The target is a thioredoxin domain-containing protein from Aphidomorpha.

Target sequence: MFLNVAKNMSFSKIISRTFSLTTTRHRIIKIQDQEDFNSQVLKSKEPVVIDFFATWCGPCKMLLPRIEKIIEEHNGTIHLVKVDIDDNAEIAMEYGVSVVPELVLMKDGKVQGKMIGLQDEDKLKKFVSKLSESSTEKK

Starting binder, a nanobody numbered sequentially along its chain: EVKLVESGGGLVQPGGSLRLSCAASGSTFGSALAGWYRQTPGKQRDLVADIKSDGSTNYGDSVKGRFTISRDNTKNTVYLQMNSLKPEDTAVYYCYGLFFDGRFYWGQGTQVTVSS

Computed backbone of the complex, before any changes:
């Protein structure tokens, strides 16, 4: 693992720390089809962050390492799934995704929040923290 | 700014054929994905077919084998050849596209009616 502002320039080498990423109990999963989405997202007992992306999307590629890092900090209590909208346009349309990247928070099969576009880590951390907050506070 | 315009809809008898076109204007070539969905009153929308920039295609089960999607990048146009039409194919057909700006766009729809 590498860190800090100067380490941002070397984040492309985070691969050398793959052992840290592979120790996450709930791996980052790319959704294959609607059935896979139903089982991995809608029936998930843990909260899920859905990353709607496309392989050619530059901002999507920049967002991924940021959200991955934040999800790793949750030690497997939050799942990260990726939906390629080139392959899953129907799922994207169902969730009202009109632009990538878009993140959707899911808990108990229900949308808890959405975030469009490339965002910095501070905003992403606050966004994801909504899944850790008790529903008794939400009003 | 991208605008999608459908054409080719109309009235046709069962067993007949129609060819829908979807032309993109105000933008570049190279939509990553383009296709159609259809909407019948009182029913959920139905994803009909789409085609990626590399030519790979995807079809809904109800149209597989009867409809063929294709694209002509020189004309910024995507086509849907609809053969062996059935009354159940009656719907408004909407073109959609995912463009390399990362956005979906869709058209105004064209009516297809299959009846004798």
């Amino acid at each position: 693992m590498f860190l800090n502002v100067a380490k941002n320039m070397s984040f492309s080498k985070i691969i050398s720390r793959t052992f840290s990423l592979t120790t996450t109990r709930h791996r980052i999963i790319k959704i294959q089809d609607q059935e896979d989405f139903n089982s991995q997202v809608l029936k998930s007992k843990e909260p899920v962050v859905i990353d709607f992306f496309a392989t050619w999307c530059g901002p999507c590629k920049m967002l991924l390492p940021r959200i991955e890092k934040i999800i790793e900090e949750h030690n497997g209590t939050i799942h990260l799934v990726k939906v390629d909208i080139d392959d899953n346009a129907e799922i994207a349309m169902e969730y009202g995704v009109s632009v990538v990247p878009e993140l959707v928070l899911m808990k108990d099969g229900k949308v808890q929040g959405k975030m469009i576009g490339l965002q910095d880590e501070d905003k992403l951390k606050k966004f994801v923290s909504k899944l850790s907050e008790s529903s008794t506070e939400k009003k | 700014e991208v605008k999608l315009v459908e054409s080719g809809g109309g009235l046709v008898q069962p067993g007949g054929s129609l060819r829908l076109s979807c032309a993109a204007s105000g933008s570049t070539f190279g939509s990553a994905l383009a296709g159609w969905y259809r909407q019948t009153p009182g029913k959920q929308r139905d994803l009909v077919a789409d085609i990626k920039s590399d030519g790979s295609t995807n079809y809904g089960d109800s149209v597989k084998g009867r409809f063929t999607i294709s694209r002509d990048n020189t004309k910024n146009t995507v086509y849907l050849q609809m053969n062996s039409l059935k009354p159940e194919d009656t719907a408004v057909y909407y073109c959609y596209g995912l463009f390399f700006d990362g956005r979906f766009y869709w058209g105004q729809g064209t009516q297809v009616t299959v009846s004798s």

Nothing here was measured: all structures and outcomes are computed predictions.

Mutant 1. What does Phe100Leu+Gly102Met+Phe104Trp, all in CDR3, do to the starting design?

Result: Predicted binding is far weaker. In the starting nanobody, Phe100 rests against target Trp56, Gly102 forms a backbone hydrogen bond with target Val100, and Phe104 fits among target Ile85, Ala89, Ala92 and Ser98. The mutant cannot be placed reliably, and the blame cannot be assigned to any one mutation. The starting design remains the current lead.

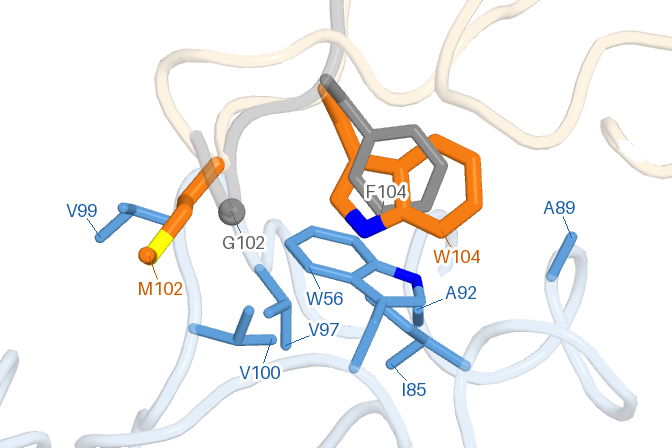
Phe104Trp and Gly102Met are shown with target Trp56, Ile85, Ala92 and Val100, with old side chains in gray, new ones in orange and target residues in blue. Here and below, any dashes link polar atoms that lie close in one sampled model; a bond that most other predictions lack is treated as absent in the text.

Mutant 2. How does Leu33Val in CDR1 compare with the current lead?

Result: It scores far below it. The binder's Leu33 lies against target Asp86, and with valine the model finds no convincing arrangement for the complex. The shorter side chain may give less support here, though that one contact hardly explains so large a drop.

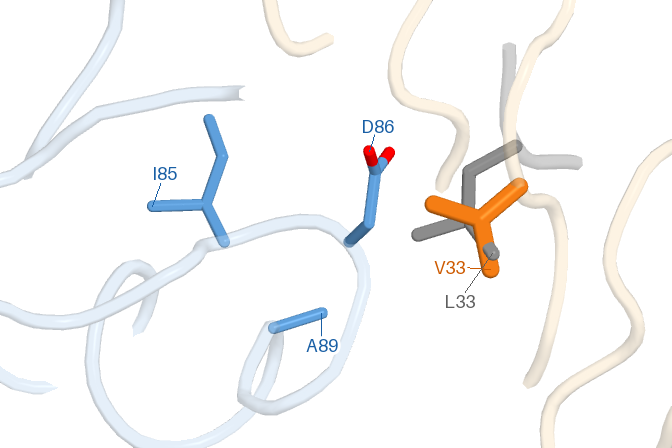
Leu33Val is shown with target Ile85, Asp86 and Ala89.

Mutant 3. What follows from Tyr96Pro, at the base of CDR3?

Result: The mutation is predicted to weaken binding greatly. Binder Tyr96 covers Ala89 and Met93 on a target helix, whereas the proline mutant has no dependable docking position. Proline lacks a backbone NH and restricts the chain, so it may distort the strand leading into CDR3.

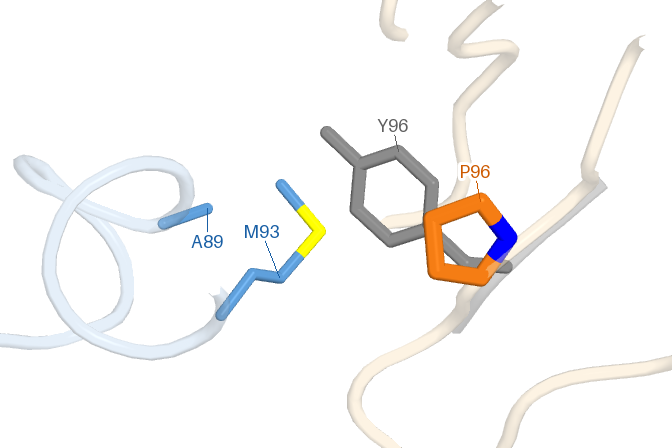
Tyr96Pro is shown with target Ala89 and Met93.

Mutant 4. How does the CDR3 combination Tyr96Leu+Phe99Lys+Phe104Asn fare?

Result: This is a much poorer predicted binder. Three aromatic rings go at once: Tyr96 from the target helix, Phe99 from the fringe of target Trp56, and Phe104 from the patch around target Ile85. No trustworthy complex emerges. Polar asparagine seems ill suited to that largely nonpolar patch, but its effect is not isolated.

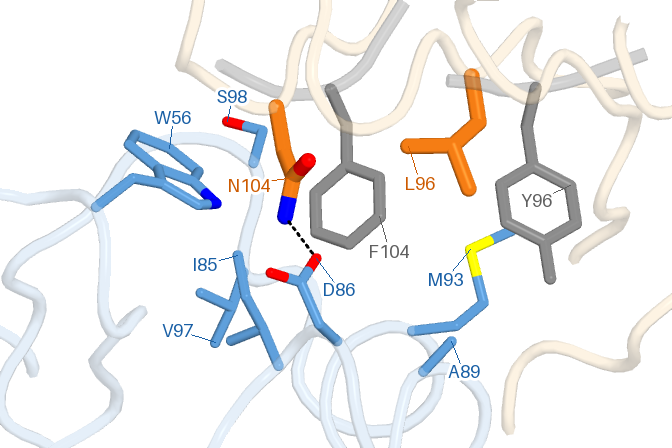
Phe104Asn and Tyr96Leu are shown with target Ile85, Ala89, Met93 and Ser98.

Mutant 5. What happens with Ala32Ser+Leu33Val in CDR1, together with Phe99Tyr in CDR3?

Result: The mutant scores above the current lead and replaces it. Binder Ser32 keeps alanine's contact with target Trp56 and adds hydrogen bonds to both Trp56 and Asp86. Val33 still meets target Asp86, and Tyr99, like the phenylalanine before it, only grazes Trp56. Elsewhere, binder Arg45 reaches target Glu90 and Phe104 reaches target Met93, while binder Lys52 and Arg103 lose their packing against target Asp86 and Val99, respectively.

The serine hydroxyl is a plausible source of the gain, although it is never tested alone. Leu33Val, so costly by itself, is carried forward with the other two mutations, which shows how much its effect depends on the surrounding sequence.

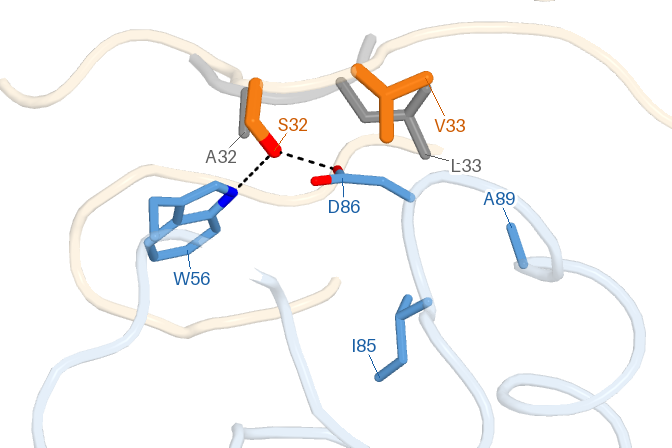
Ala32Ser and Leu33Val are shown with target Trp56, Ile85, Asp86 and Ala89.

Mutant 6. What is the effect of Ser32Asp in CDR1?

Result: Predicted binding becomes much weaker, and the position of the nanobody is uncertain. Serine can donate a hydrogen bond to target Asp86. Aspartate normally cannot, and it would probably set two negative charges side by side.

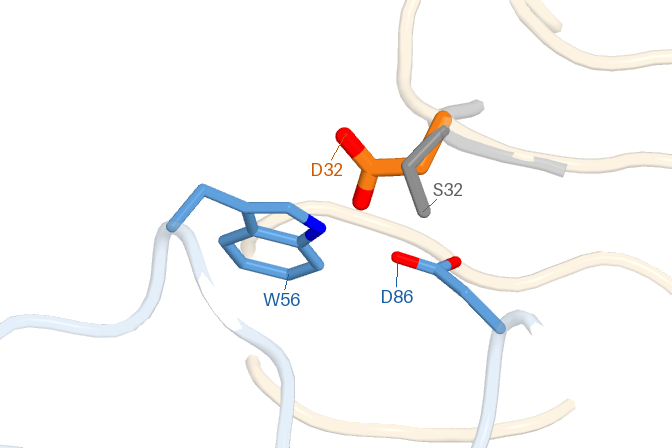
Ser32Asp, laid onto the earlier design's pose, is shown with target Trp56 and Asp86.

Mutant 7. And what of Ser32His at the same position?

Result: This mutant scores far below the current lead, with no credible binding geometry. Histidine can form hydrogen bonds, but its ring may be too large for the space serine occupies beside target Trp56 and Asp86. Ser32 stays.

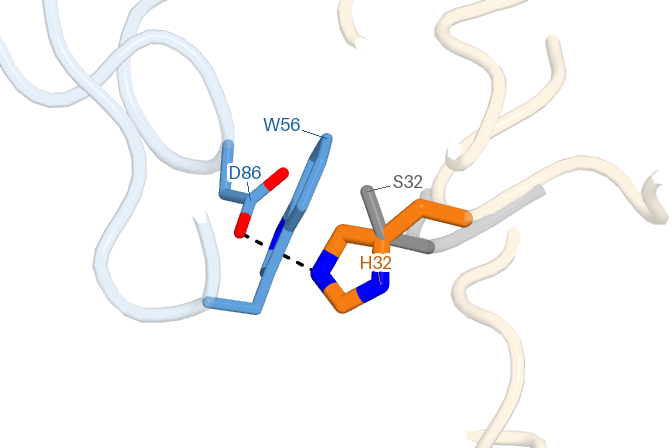
Ser32His is shown with target Trp56 and Asp86.

Mutant 8. What does Phe100Leu in CDR3 do on its own?

Result: It is predicted to diminish binding sharply. Leucine still touches target Trp56, as phenylalanine does, so the contacts alone do not explain the loss. A flat aromatic ring may simply match the tryptophan's surface better than a branched aliphatic chain.

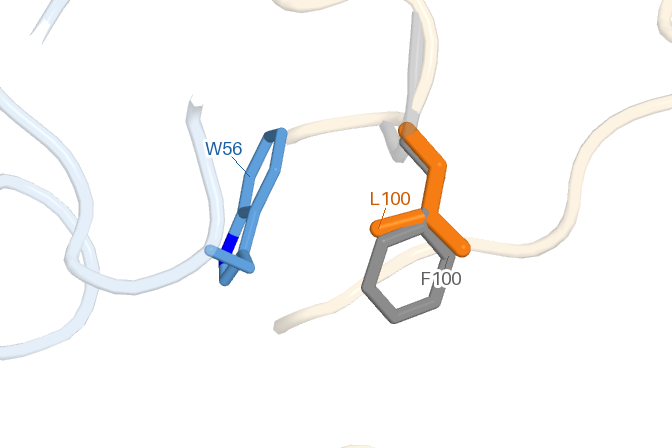
Phe100Leu is shown with target Trp56.

Mutant 9. How does Phe100Glu compare?

Result: Glutamate gives a far poorer predicted binder than the current lead. The ring that leans on target Trp56 gives way to a flexible, charged side chain, and the model no longer settles on a complex. Both substitutions are consistent with a preference for an aromatic residue at binder position 100.

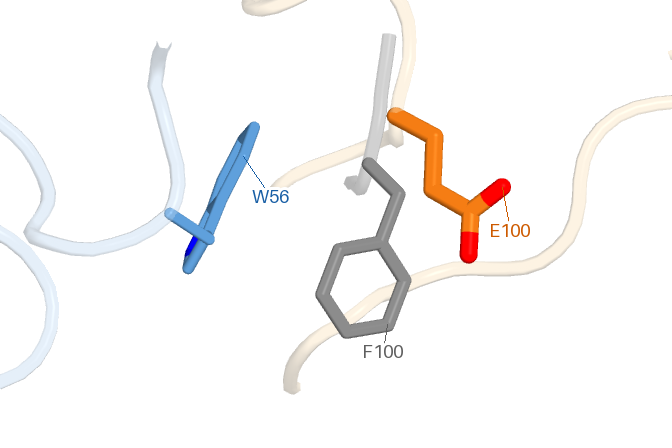
Phe100Glu is shown with target Trp56.

Mutant 10. What comes of Ser32Gly+Val33Lys+Gly102Leu, spanning CDR1 and CDR3?

Result: The combination is predicted to weaken binding severely. It removes the hydroxyl that bonds to target Trp56 and Asp86, puts a long charged chain where valine meets Asp86, and adds bulk near target Val100. Lysine might in principle pair with the aspartate, but no reliable structure is obtained to show this, and the three effects cannot be separated.

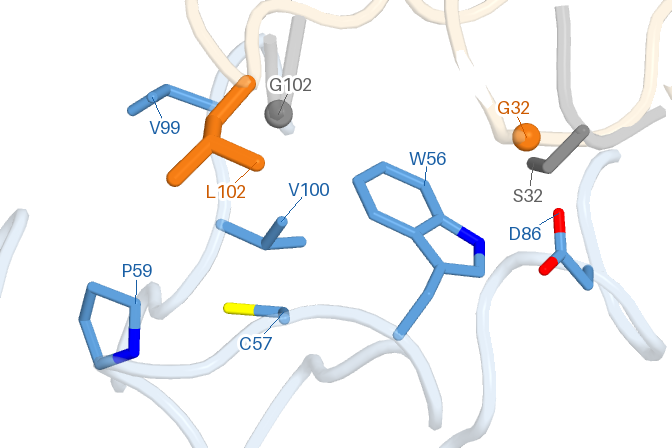
Gly102Leu and Ser32Gly are shown with target Trp56, Pro59, Asp86 and Val100.

Mutant 11. What does Leu98Ile in CDR3 change?

Result: Predicted binding is stronger, and this mutant becomes the current lead. Isoleucine touches the same target residues as leucine, Trp56 and Ile85. Binder Arg103 regains target Val99, while binder Arg45 and Trp106 lose contact with target Glu90 and Met93, respectively. These shifts offer no clear explanation. Branching closer to the backbone may improve the fit or steady the strand while keeping the site hydrophobic.

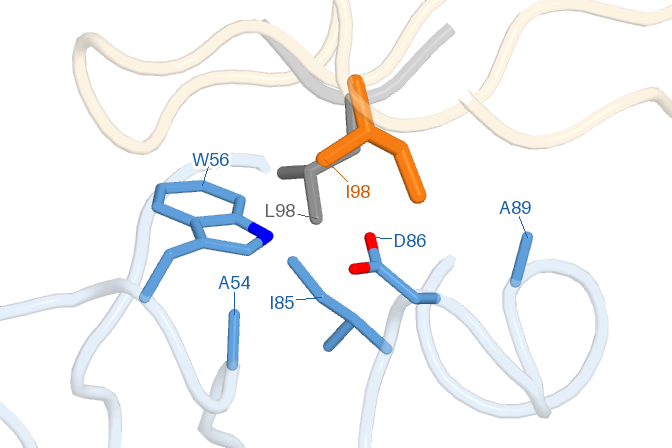
Leu98Ile is shown with target Trp56, Ile85, Asp86 and Ala89.

Mutant 12. How does Tyr96Val, at the base of CDR3, fare?

Result: It is predicted to boost binding and is carried forward as the current lead. Tyrosine spans target Ala89 and Met93, whereas valine touches only Met93. Binder Ile98 and Trp106 now close in on that methionine too, and Phe104 gives up target Ala89. The smaller residue may let its neighbors gather around Met93. Unlike proline, valine also keeps the backbone NH and suits a beta strand.

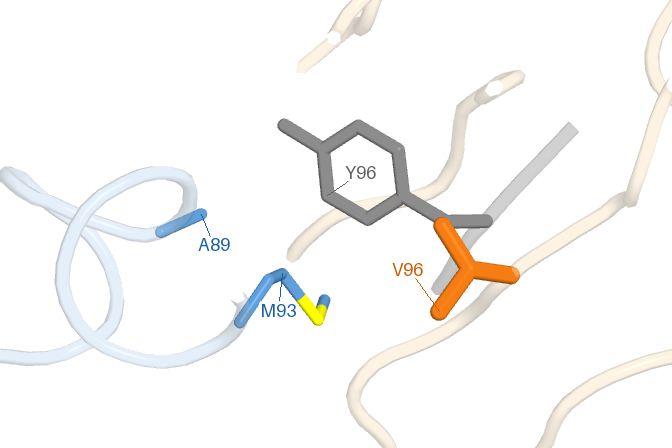
Tyr96Val is shown with target Ala89 and Met93.

Mutant 13. What is the effect of Gly102Glu in CDR3?

Result: The mutant scores far below the current lead. Glycine hydrogen bonds to target Val100 through its backbone, and with glutamate no well-defined complex is predicted. The added side chain may strain the loop or bring a charge against a nonpolar surface.

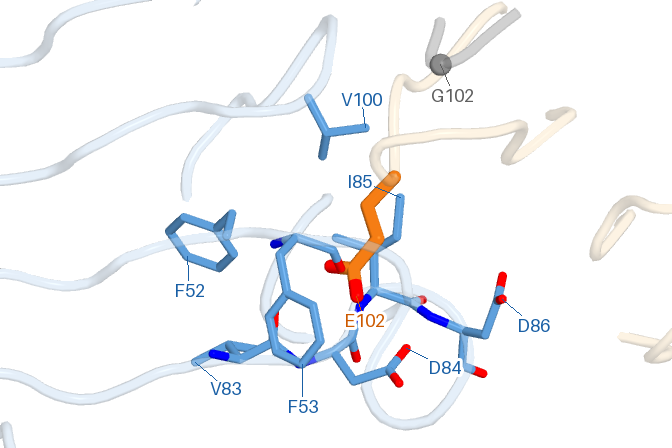
Gly102Glu, laid onto the earlier design's pose, is shown with target Phe53, Asp84, Ile85 and Val100.

Mutant 14. What about Arg103Met, one step further along CDR3?

Result: Predicted binding is about the same, so the current lead keeps its arginine. Methionine lies against target Val99 just as arginine does, and framework Tyr37 picks up a contact with target Glu90. This suggests that the nonpolar length of the side chain serves here and that the positive charge is dispensable.

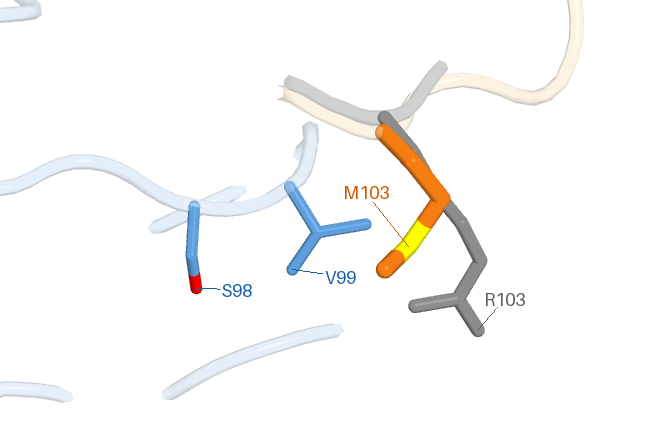
Arg103Met is shown with target Ser98 and Val99.

Mutant 15. What does Gly102Leu do as a single mutation?

Result: It is a poorer predicted binder than the current lead. Leucine preserves the backbone hydrogen bond to target Val100 and adds side-chain contacts with target Trp56, Cys57, Pro59 and Val100. Binder Tyr37 also reaches target Glu90. More contact evidently does not guarantee a better design. The loop may favor a backbone shape that glycine adopts most easily, which would also fit the glutamate result.

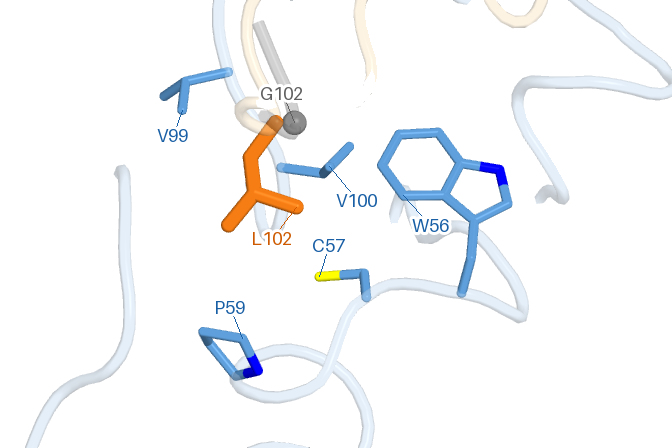
Gly102Leu is shown with target Trp56, Cys57, Pro59 and Val100.

Mutant 16. How does Val96Gly+Gly102Lys+Phe104Leu in CDR3 compare with the current lead?

Result: Predicted binding is far weaker, and the docking is unresolved. The mutations remove the side chain touching target Met93, replace the glycine bonded to target Val100, and take away the ring lodged among target Ile85, Ala92, Met93, Val97 and Ser98. Any of these could contribute.

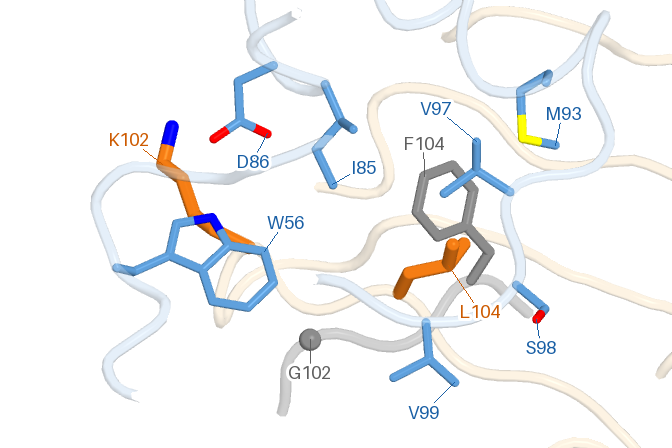
Phe104Leu and Gly102Lys are shown with target Trp56, Ile85, Met93, Val97 and Ser98.

The best design overall is mutant 12, which carries Ala32Ser+Leu33Val+Tyr96Val+Leu98Ile+Phe99Tyr. It scores far above the starting nanobody, and its interface is predicted with confidence.

Final sequence: EVKLVESGGGLVQPGGSLRLSCAASGSTFGSSVAGWYRQTPGKQRDLVADIKSDGSTNYGDSVKGRFTISRDNTKNTVYLQMNSLKPEDTAVYYCVGIYFDGRFYWGQGTQVTVSS

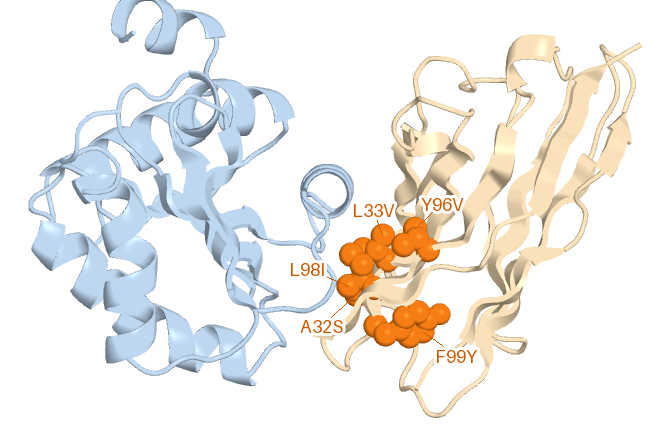
The whole final complex is shown with the target in pale blue, the binder in pale orange and the side chains that differ from the start as orange spheres.

On this target, the predictions favor a close hydrophobic fit around Trp56, Ile85 and Met93, supplied mainly by CDR3. Binder position 100 does best with phenylalanine against Trp56, position 98 with isoleucine touching all three residues, and position 96 with a compact valine that shares Met93 with framework Tyr37 and Trp106. Phe104 makes the broadest contact and is worth keeping, although it is only ever replaced in combinations. Its backbone and that of Gly102 hydrogen bond to target Ser98 and Val100, respectively. Between them, position 103 accepts either arginine or methionine against target Val99.

Along the target's acidic edge, the favored design has a small hydrogen-bond donor, Ser32, bonded to Asp86 and resting on Trp56. Binder Val33 also touches Asp86, Lys52 forms a salt bridge with target Asp87, and framework Leu47 meets target Glu90.

The predictions argue against acidic or bulky residues at binder position 32, proline at 96, loss of the aromatic ring at 100, and replacement of glycine at 102. They support valine at 33 only in the company of Ser32 and Tyr99.